A glutamate on a helix of YmfJ, an uncharacterized protein from Bacillus subtilis, places its charge right beside a hydrophobic patch of leucine, isoleucine and tyrosine. The nanobody (VHH) examined here covers this patch and part of a neighbouring helix.

Target sequence: MSVLENWDSWKNFLGDRLNYAQDKGMSQDTITDLATEIGSYLANEVESKNEQEKVLADLWSVASKDEQHAIANMMVKLVENNSTH

Starting binder sequence: QWQLVESGGGLVQAGGSLRLSCTASGFTESIFMIGWYRQTAGNEREWVAFISLSGSITYADSVKGRFTISRDNAKNTVYLQMNSLKPEDTAVYYCAAIAINDEGLNFYWGQGTPVTVSS

A model of the two together, with the target as the first chain:
Amino acid sequence: MSVLENWDSWKNFLGDRLNYAQDKGMSQDTITDLATEIGSYLANEVESKNEQEKVLADLWSVASKDEQHAIANMMVKLVENNSTH
Amino acid sequence: QWQLVESGGGLVQAGGSLRLSCTASGFTESIFMIGWYRQTAGNEREWVAFISLSGSITYADSVKGRFTISRDNAKNTVYLQMNSLKPEDTAVYYCAAIAINDEGLNFYWGQGTPVTVSS
Repeated sequence: MSVLENWDSWKNFLGDRLNYAQDKGMSQDTITDLATEIGSYLANEVESKNEQEKVLADLWSVASKDEQHAIANMMVKLVENNSTH
Repeated sequence: QWQLVESGGGLVQAGGSLRLSCTASGFTESIFMIGWYRQTAGNEREWVAFISLSGSITYADSVKGRFTISRDNAKNTVYLQMNSLKPEDTAVYYCAAIAINDEGLNFYWGQGTPVTVSS
């Protein structure tokens, strides 16, 4: 997970991938579902590489399904602001 | 090597039905979403439907109520049941998958299966 080494690199990568999905006409609900799947993969399958990722993984591990969806939605909003050129 | 293989396309009259299939094989990544896009001549590919790994399903507004996506995990196969077909549904239908690996998030595309809805 080379893109996970740096928080800014991770945000930019995620933002670029989610913007690509949006440009391909996926609904916002579909994009949030995708982000939720990414979050579950990272929390369960990938070792955190920085403190920001450790915090997100810890929150995800105690979160309900609805709360995980809300975290994913907030991450989508955050990375939309960081997907600038 | 990975493959997405579509089948089930063809010629059908308006009001008819078709069922498309897409079988995924050779992926080393976890597939997070799999579904369908379509493309008419001179236009970009249009999203149609996706089903997620956890089973969440979404549809484009233009197909809601007429198309149904389903998945057979044992066969790594996704189906698109297309009912009440209209001439405007004429397109090449592409299977699409979204997967993640240690290098990042990737979109994958099949070769497409043409659907023609006449009259």

Numbering is sequential along each chain and follows no antibody scheme. The glutamate, target E37, accepts hydrogen bonds from the binder's CDR2 loop, while CDR1, CDR3 and the framework supply mostly nonpolar contacts. All structures and outcomes are computed rather than measured, with each effect inferred from how one predicted interface rates against another. Every round alters the incumbent, the best design so far, and is judged against it.

## Round 1: L105R

Binder L105, in CDR3, rests against target F13, R17 and I38. Replacing it with arginine is predicted to weaken binding greatly, and the substitution is dropped. The variant cannot be placed reliably on the target, plausibly because a positive charge suits neither the nonpolar surface nor the nearby R17.

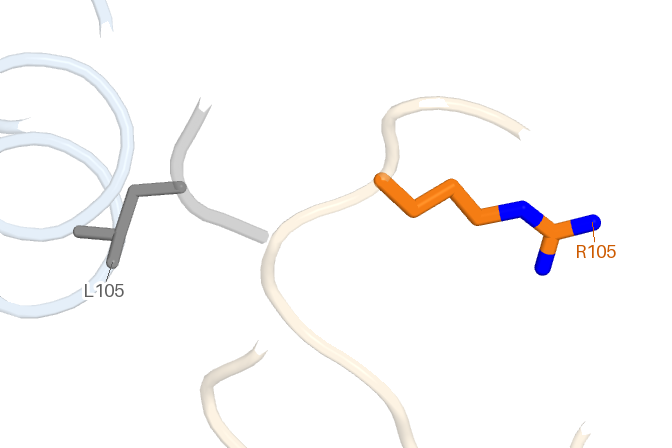
L105R, with the old binder laid onto the new pose, the old side chain gray and the new one orange; target residues, otherwise blue, are too distant to be drawn. Here and below, any dashes link polar atoms that lie close in one sampled model; the description keeps to bonds found in a majority of the models.

## Round 2: D102Y

Tyrosine replaces CDR3 residue D102, which only grazes target M1 and S2. Predicted binding weakens, so the starting design stays. The tyrosine finds no lasting partner, and although binder S56 gains target D33, binder F32 and I98 both lose target L34. The cost may therefore be indirect.

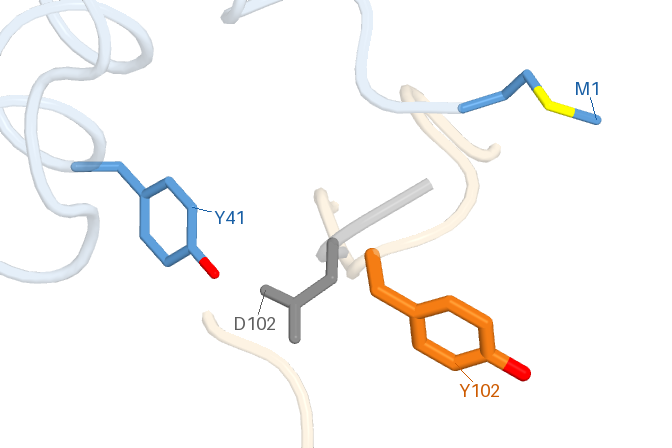
D102Y, shown with target M1 and Y41.

## Round 3: F107V

The ring of binder F107, in CDR3, lies on target Y20 and A21. A valine here is predicted to weaken binding severely and is not retained. No dependable binding arrangement emerges, which suggests that a short, branched side chain cannot cover the helix as the ring does.

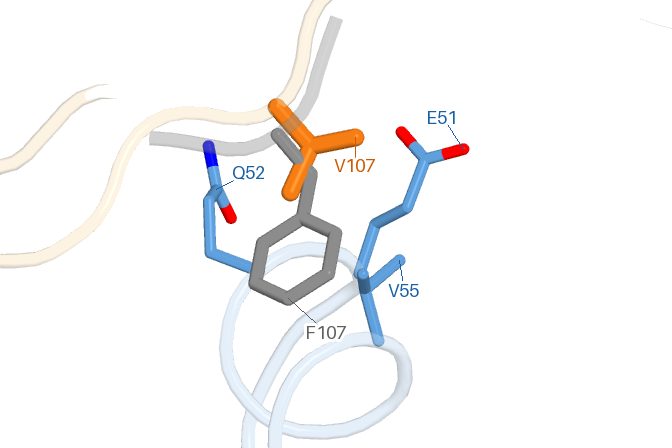
F107V, with the old binder laid onto the new pose and target E51, Q52 and V55 drawn.

## Round 4: L53K

In CDR2, L53 makes only glancing contact with target E37. Substituting lysine is predicted to strengthen binding, and this variant becomes the incumbent. The lysine also just brushes E37, while binder W47 takes over from M33 in touching target T30. Attraction to the acidic surface is a reasonable inference, although no salt bridge appears.

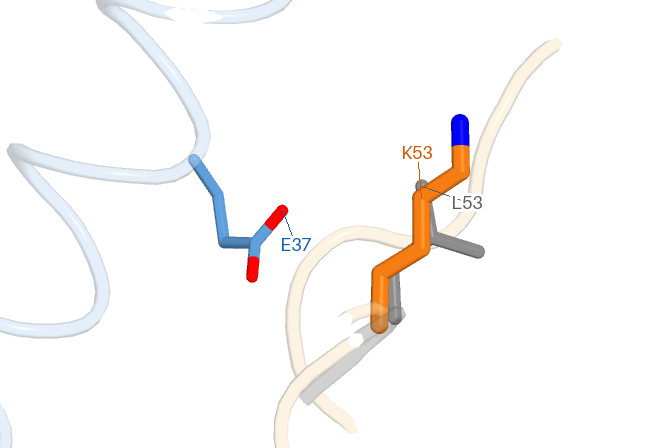
L53K beside target E37.

## Round 5: F32H, M33H and I100W

In CDR1, F32 touches target L34, E37, I38 and Y41, and M33 touches target D33 and L34; in CDR3, I100 meets target M1 and Y41. Together, the histidines and tryptophan are predicted to weaken binding sharply, and none is kept. The resulting complex is too uncertain to interpret. Polar rings on the hydrophobic patch or crowding by tryptophan could be responsible.

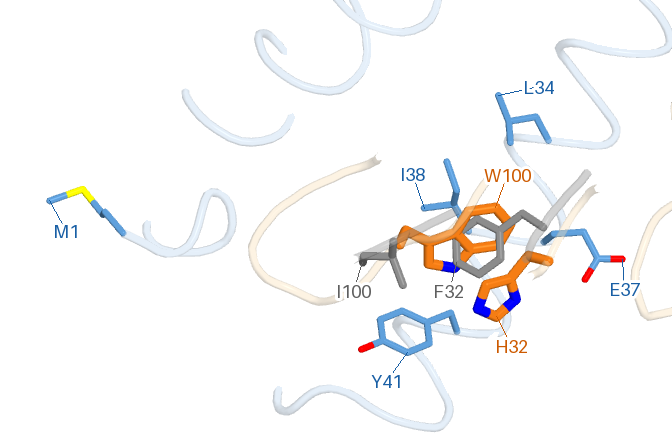
I100W and F32H with target M1, L34, E37, I38 and Y41.

## Round 6: F50N

Asparagine replaces F50, a CDR2 residue lying against target M26 and T30. Predicted binding is essentially unchanged, and the incumbent stands. Binder N50 keeps only T30, and the hydrogen bond to the target K24 backbone passes from binder Y37 to the backbone of W47. Such adjustments may offset the loss of the ring.

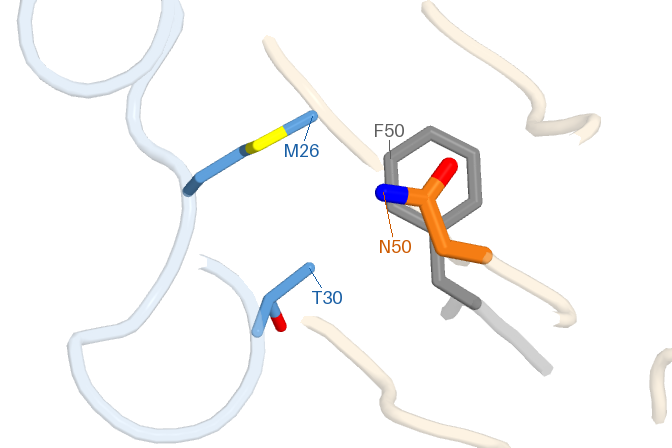
F50N with target M26 and T30.

## Round 7: T58N

Binder T58, in CDR2, touches target D29 and T30 and hydrogen-bonds to the latter. Asparagine is predicted to strengthen binding and is carried forward. It still touches T30 but now bonds to target D33, and binder M33 regains target T30. The benefit may come from the new bond and the surrounding fit together.

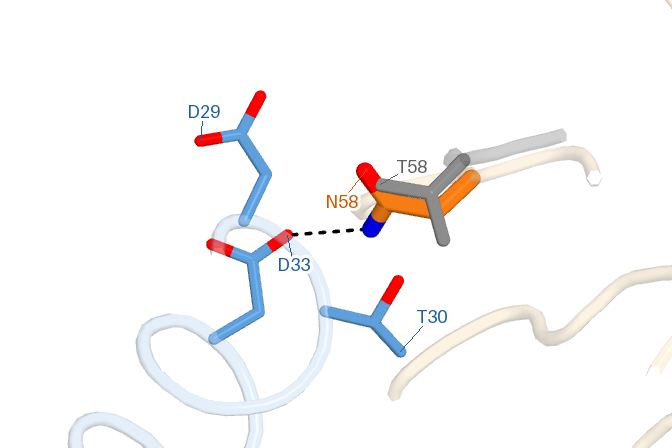
T58N with target D29, T30 and D33.

## Round 8: D102P

Binder D102 has no persistent target contact in this incumbent. With proline in its place, binding is predicted to weaken, so aspartate remains. Proline likewise has no stable partner, and binder I100 loses target M1. A shift in the loop is possible, but the contacts explain little.

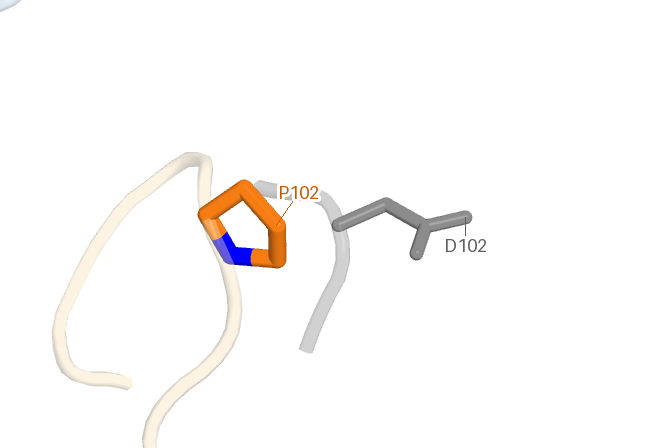
D102P, with the old binder laid onto the new pose and no target residue near enough to draw.

## Round 9: F50K, I98M and I100M

Binder F50 contacts target M26 and T30, while in CDR3, I98 contacts target M26 and L34, and I100 target M1 and Y41. The combined substitutions greatly weaken predicted binding and are discarded. Binder K50 forms a salt bridge with target D33, and M100 reaches target W10, I38, Y41 and L42. However, positions 50 and 98 both lose target M26, and CDR1 gives up some packing. The new contacts apparently fail to compensate, though no single substitution can be blamed.

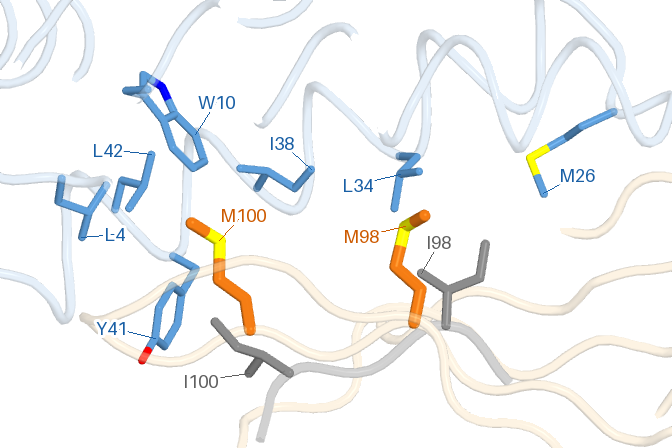
I100M and I98M among target W10, M26, L34, I38, Y41 and L42.

## Round 10: N58Q

Binder N58 sits against target T30 and hydrogen-bonds to target D33. Glutamine is predicted to weaken binding, leaving the incumbent in place. It preserves both interactions and adds target D29, but binder M33, W47 and I100 lose target T30, G25 and M1, respectively. A bond to D33 thus seems insufficient if packing elsewhere suffers.

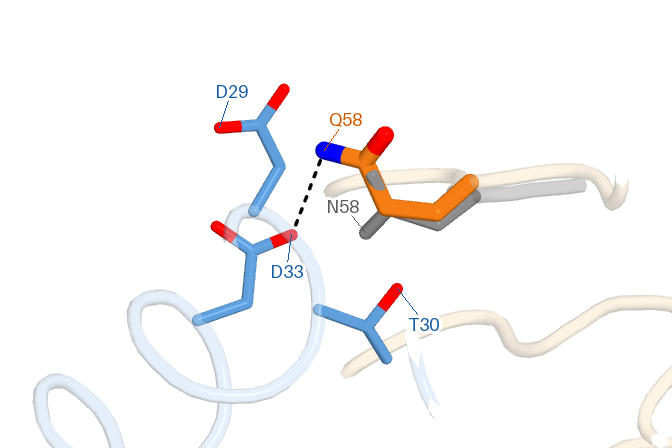
N58Q with target D29, T30 and D33.

## Round 11: F32L, S54G and S56R

Binder F32 covers target L34, E37, I38 and Y41. In CDR2, S54 bonds to target E37 through both backbone and side chain, and S56 touches target D33. This set is predicted to strengthen binding, and all three substitutions enter the incumbent.

Binder L32 keeps the ring's partners except Y41, G54 keeps the backbone bond, and R56 extends from D33 to target H69. Binder N58 also gains target D29. Leucine seems sufficient for the patch and the serine hydroxyl dispensable, but the gain cannot be assigned to any one change.

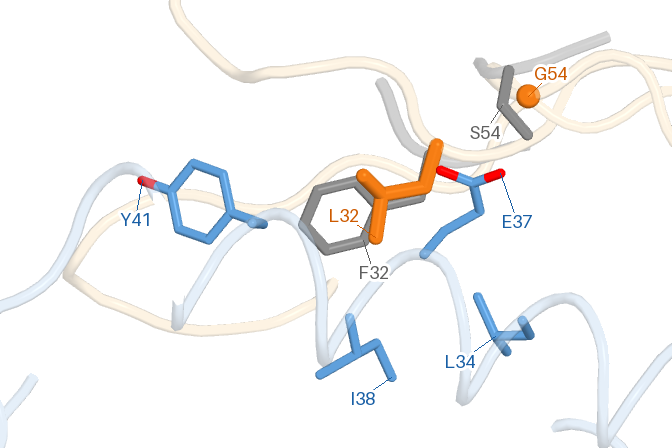
F32L and S54G with target L34, E37, I38 and Y41.

## Round 12: D102P, G104S and F107W

Within CDR3, D102 skims target M1, S2 and Y41, G104 skims target M1 and F13, and F107 lies on target Y20, A21 and M26. Changing all three leaves predicted binding about level, and the incumbent is retained. Binder W107 still covers Y20 and A21, while P102 touches target V46 and forms a backbone hydrogen bond with target V3. Losses elsewhere, including the packing of binder F50, may cancel these gains.

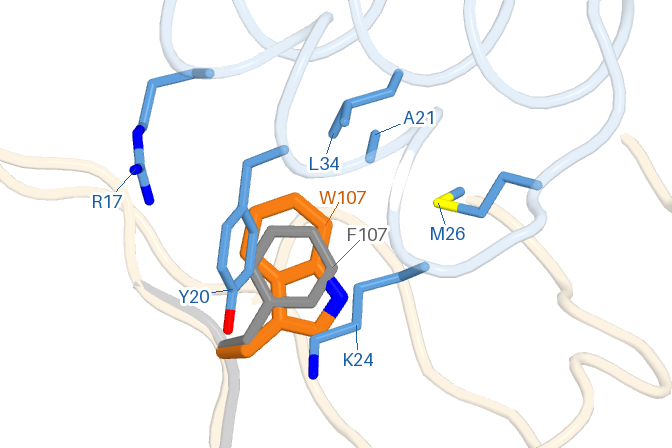
F107W with target R17, Y20, A21, K24, M26 and L34.

## Round 13: G104S

Serine alone now replaces binder G104, at the fringe of target M1 and F13. No appreciable change in binding is predicted, and glycine stays. The serine merely brushes F13, so the position probably contributes little directly.

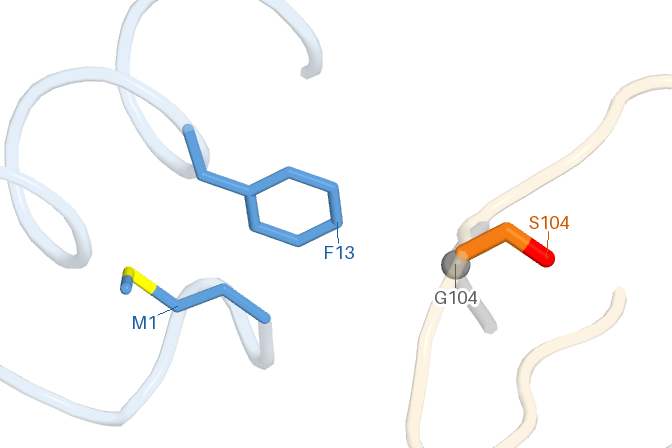
G104S near target M1 and F13.

## Round 14: R56D, N58T and F107A

Binder R56 touches target D33 and H69, N58 touches target D29 and T30 and bonds to D33, and F107 covers target Y20, A21 and M26. The combination is predicted to weaken binding drastically and is set aside. It yields no trustworthy model of the complex. Removing the ring echoes round 3, but aspartate may also repel target D33, and threonine reverses the substitution of round 7.

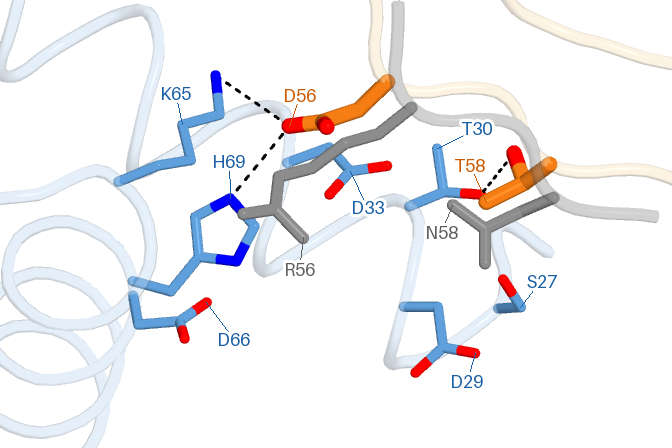
R56D and N58T with target residues including D29, T30, D33 and H69.

## Round 15: D102P

Proline is tried alone in the present incumbent, where binder D102 lightly contacts target M1, S2 and Y41. Predicted binding holds steady, and the substitution is not adopted. Only a faint contact with Y41 remains. The contrast with round 8 suggests that the effect depends on the rest of the binder.

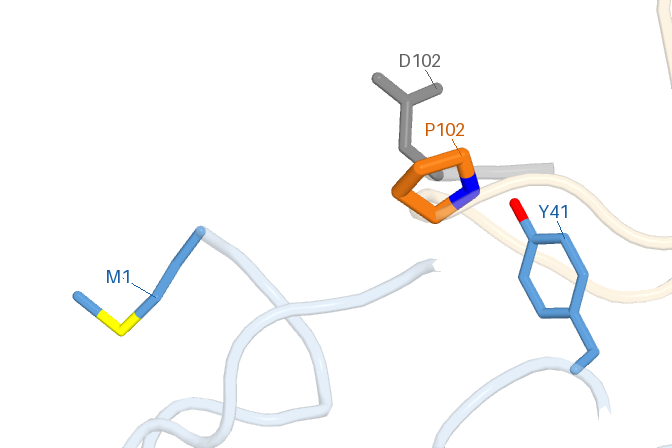
D102P near target M1 and Y41.

## Round 16: R56Y

Binder R56, spanning target D33 and H69, becomes tyrosine. The exchange is predicted neither to strengthen nor to weaken binding appreciably, so arginine stays. Tyrosine keeps D33 but loses H69, with some rearrangement of CDR3 contacts. A positive charge appears unnecessary here.

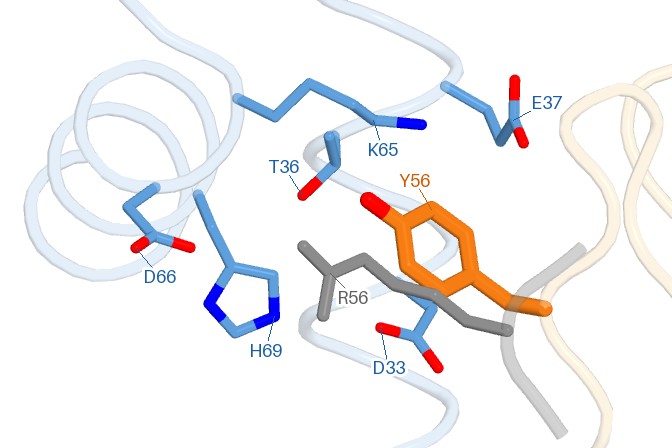
R56Y with target D33, T36, E37, K65, D66 and H69.

## Round 17: R56K

Lysine next replaces binder R56, preserving the charge beside target D33 and H69. Modelled binding is much the same, and the incumbent persists. Lysine also holds D33 without H69, which implies that reaching the histidine matters little.

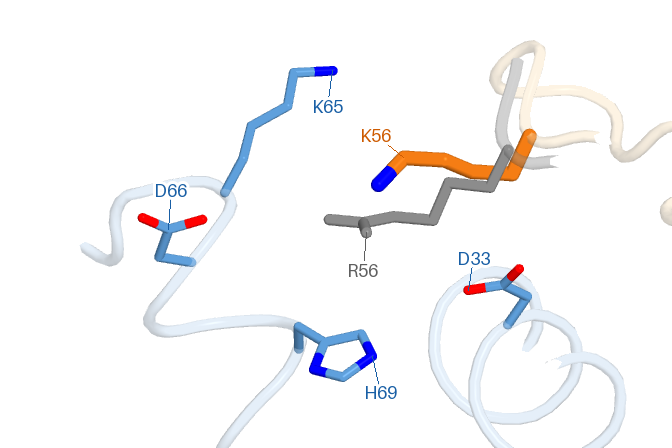
R56K with target D33, K65, D66 and H69.

## Round 18: N58Y

Binder N58 lies against target D29 and T30 and bonds to target D33. Tyrosine gives comparable predicted binding and is not carried forward. It maintains these interactions and also leans on D33, while binder S52 gains a bond to D33 and binder L105 loses its backbone bond to target R17. Since a large ring fits, size alone is unlikely to explain the glutamine result.

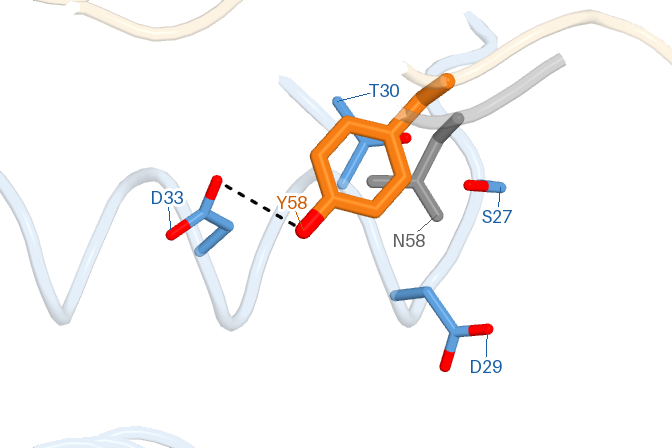
N58Y with target S27, D29, T30 and D33.

## The resulting interface

The best design of the series is the incumbent from round 11, carrying F32L, L53K, S54G, S56R and T58N. It is predicted to bind far more strongly than the starting design.

Final binder sequence: QWQLVESGGGLVQAGGSLRLSCTASGFTESILMIGWYRQTAGNEREWVAFISKGGRINYADSVKGRFTISRDNAKNTVYLQMNSLKPEDTAVYYCAAIAINDEGLNFYWGQGTPVTVSS

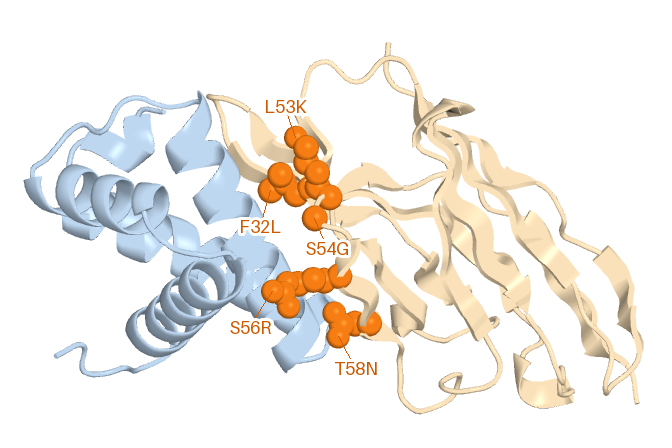
The whole final complex, with the target pale blue, the binder pale orange and the side chains that differ from the start as orange spheres.

The predictions favor a hydrophobic centre with a polar edge. The clearest preferences are in CDR3: leucine at 105, against target R17 and I38, and an aromatic ring at 107, over target Y20 and A21. Nonpolar side chains at binder 32, 33, 98 and 100 cover target M26, L34, I38 and Y41, although these positions are varied only in combination. Framework Y37 and W47, never varied, contact the target around K24 to S27.

Along the target's acidic edge, the favored binder offers hydrogen bonds to E37 from S52 and the backbone of residue 54, with a lysine nearby at 53. Asparagine or tyrosine at binder 58 supplies a bond to target D33. Binder position 56 accepts arginine, lysine or tyrosine, 50 tolerates asparagine, and 104 tolerates serine.

The predictions argue against arginine at binder 105, a small side chain at 107, and threonine or glutamine at 58, and they show no benefit from replacing D102 with tyrosine or proline. More tentatively, they disfavor polar residues at binder 32 and 33, and an acidic residue facing target D33.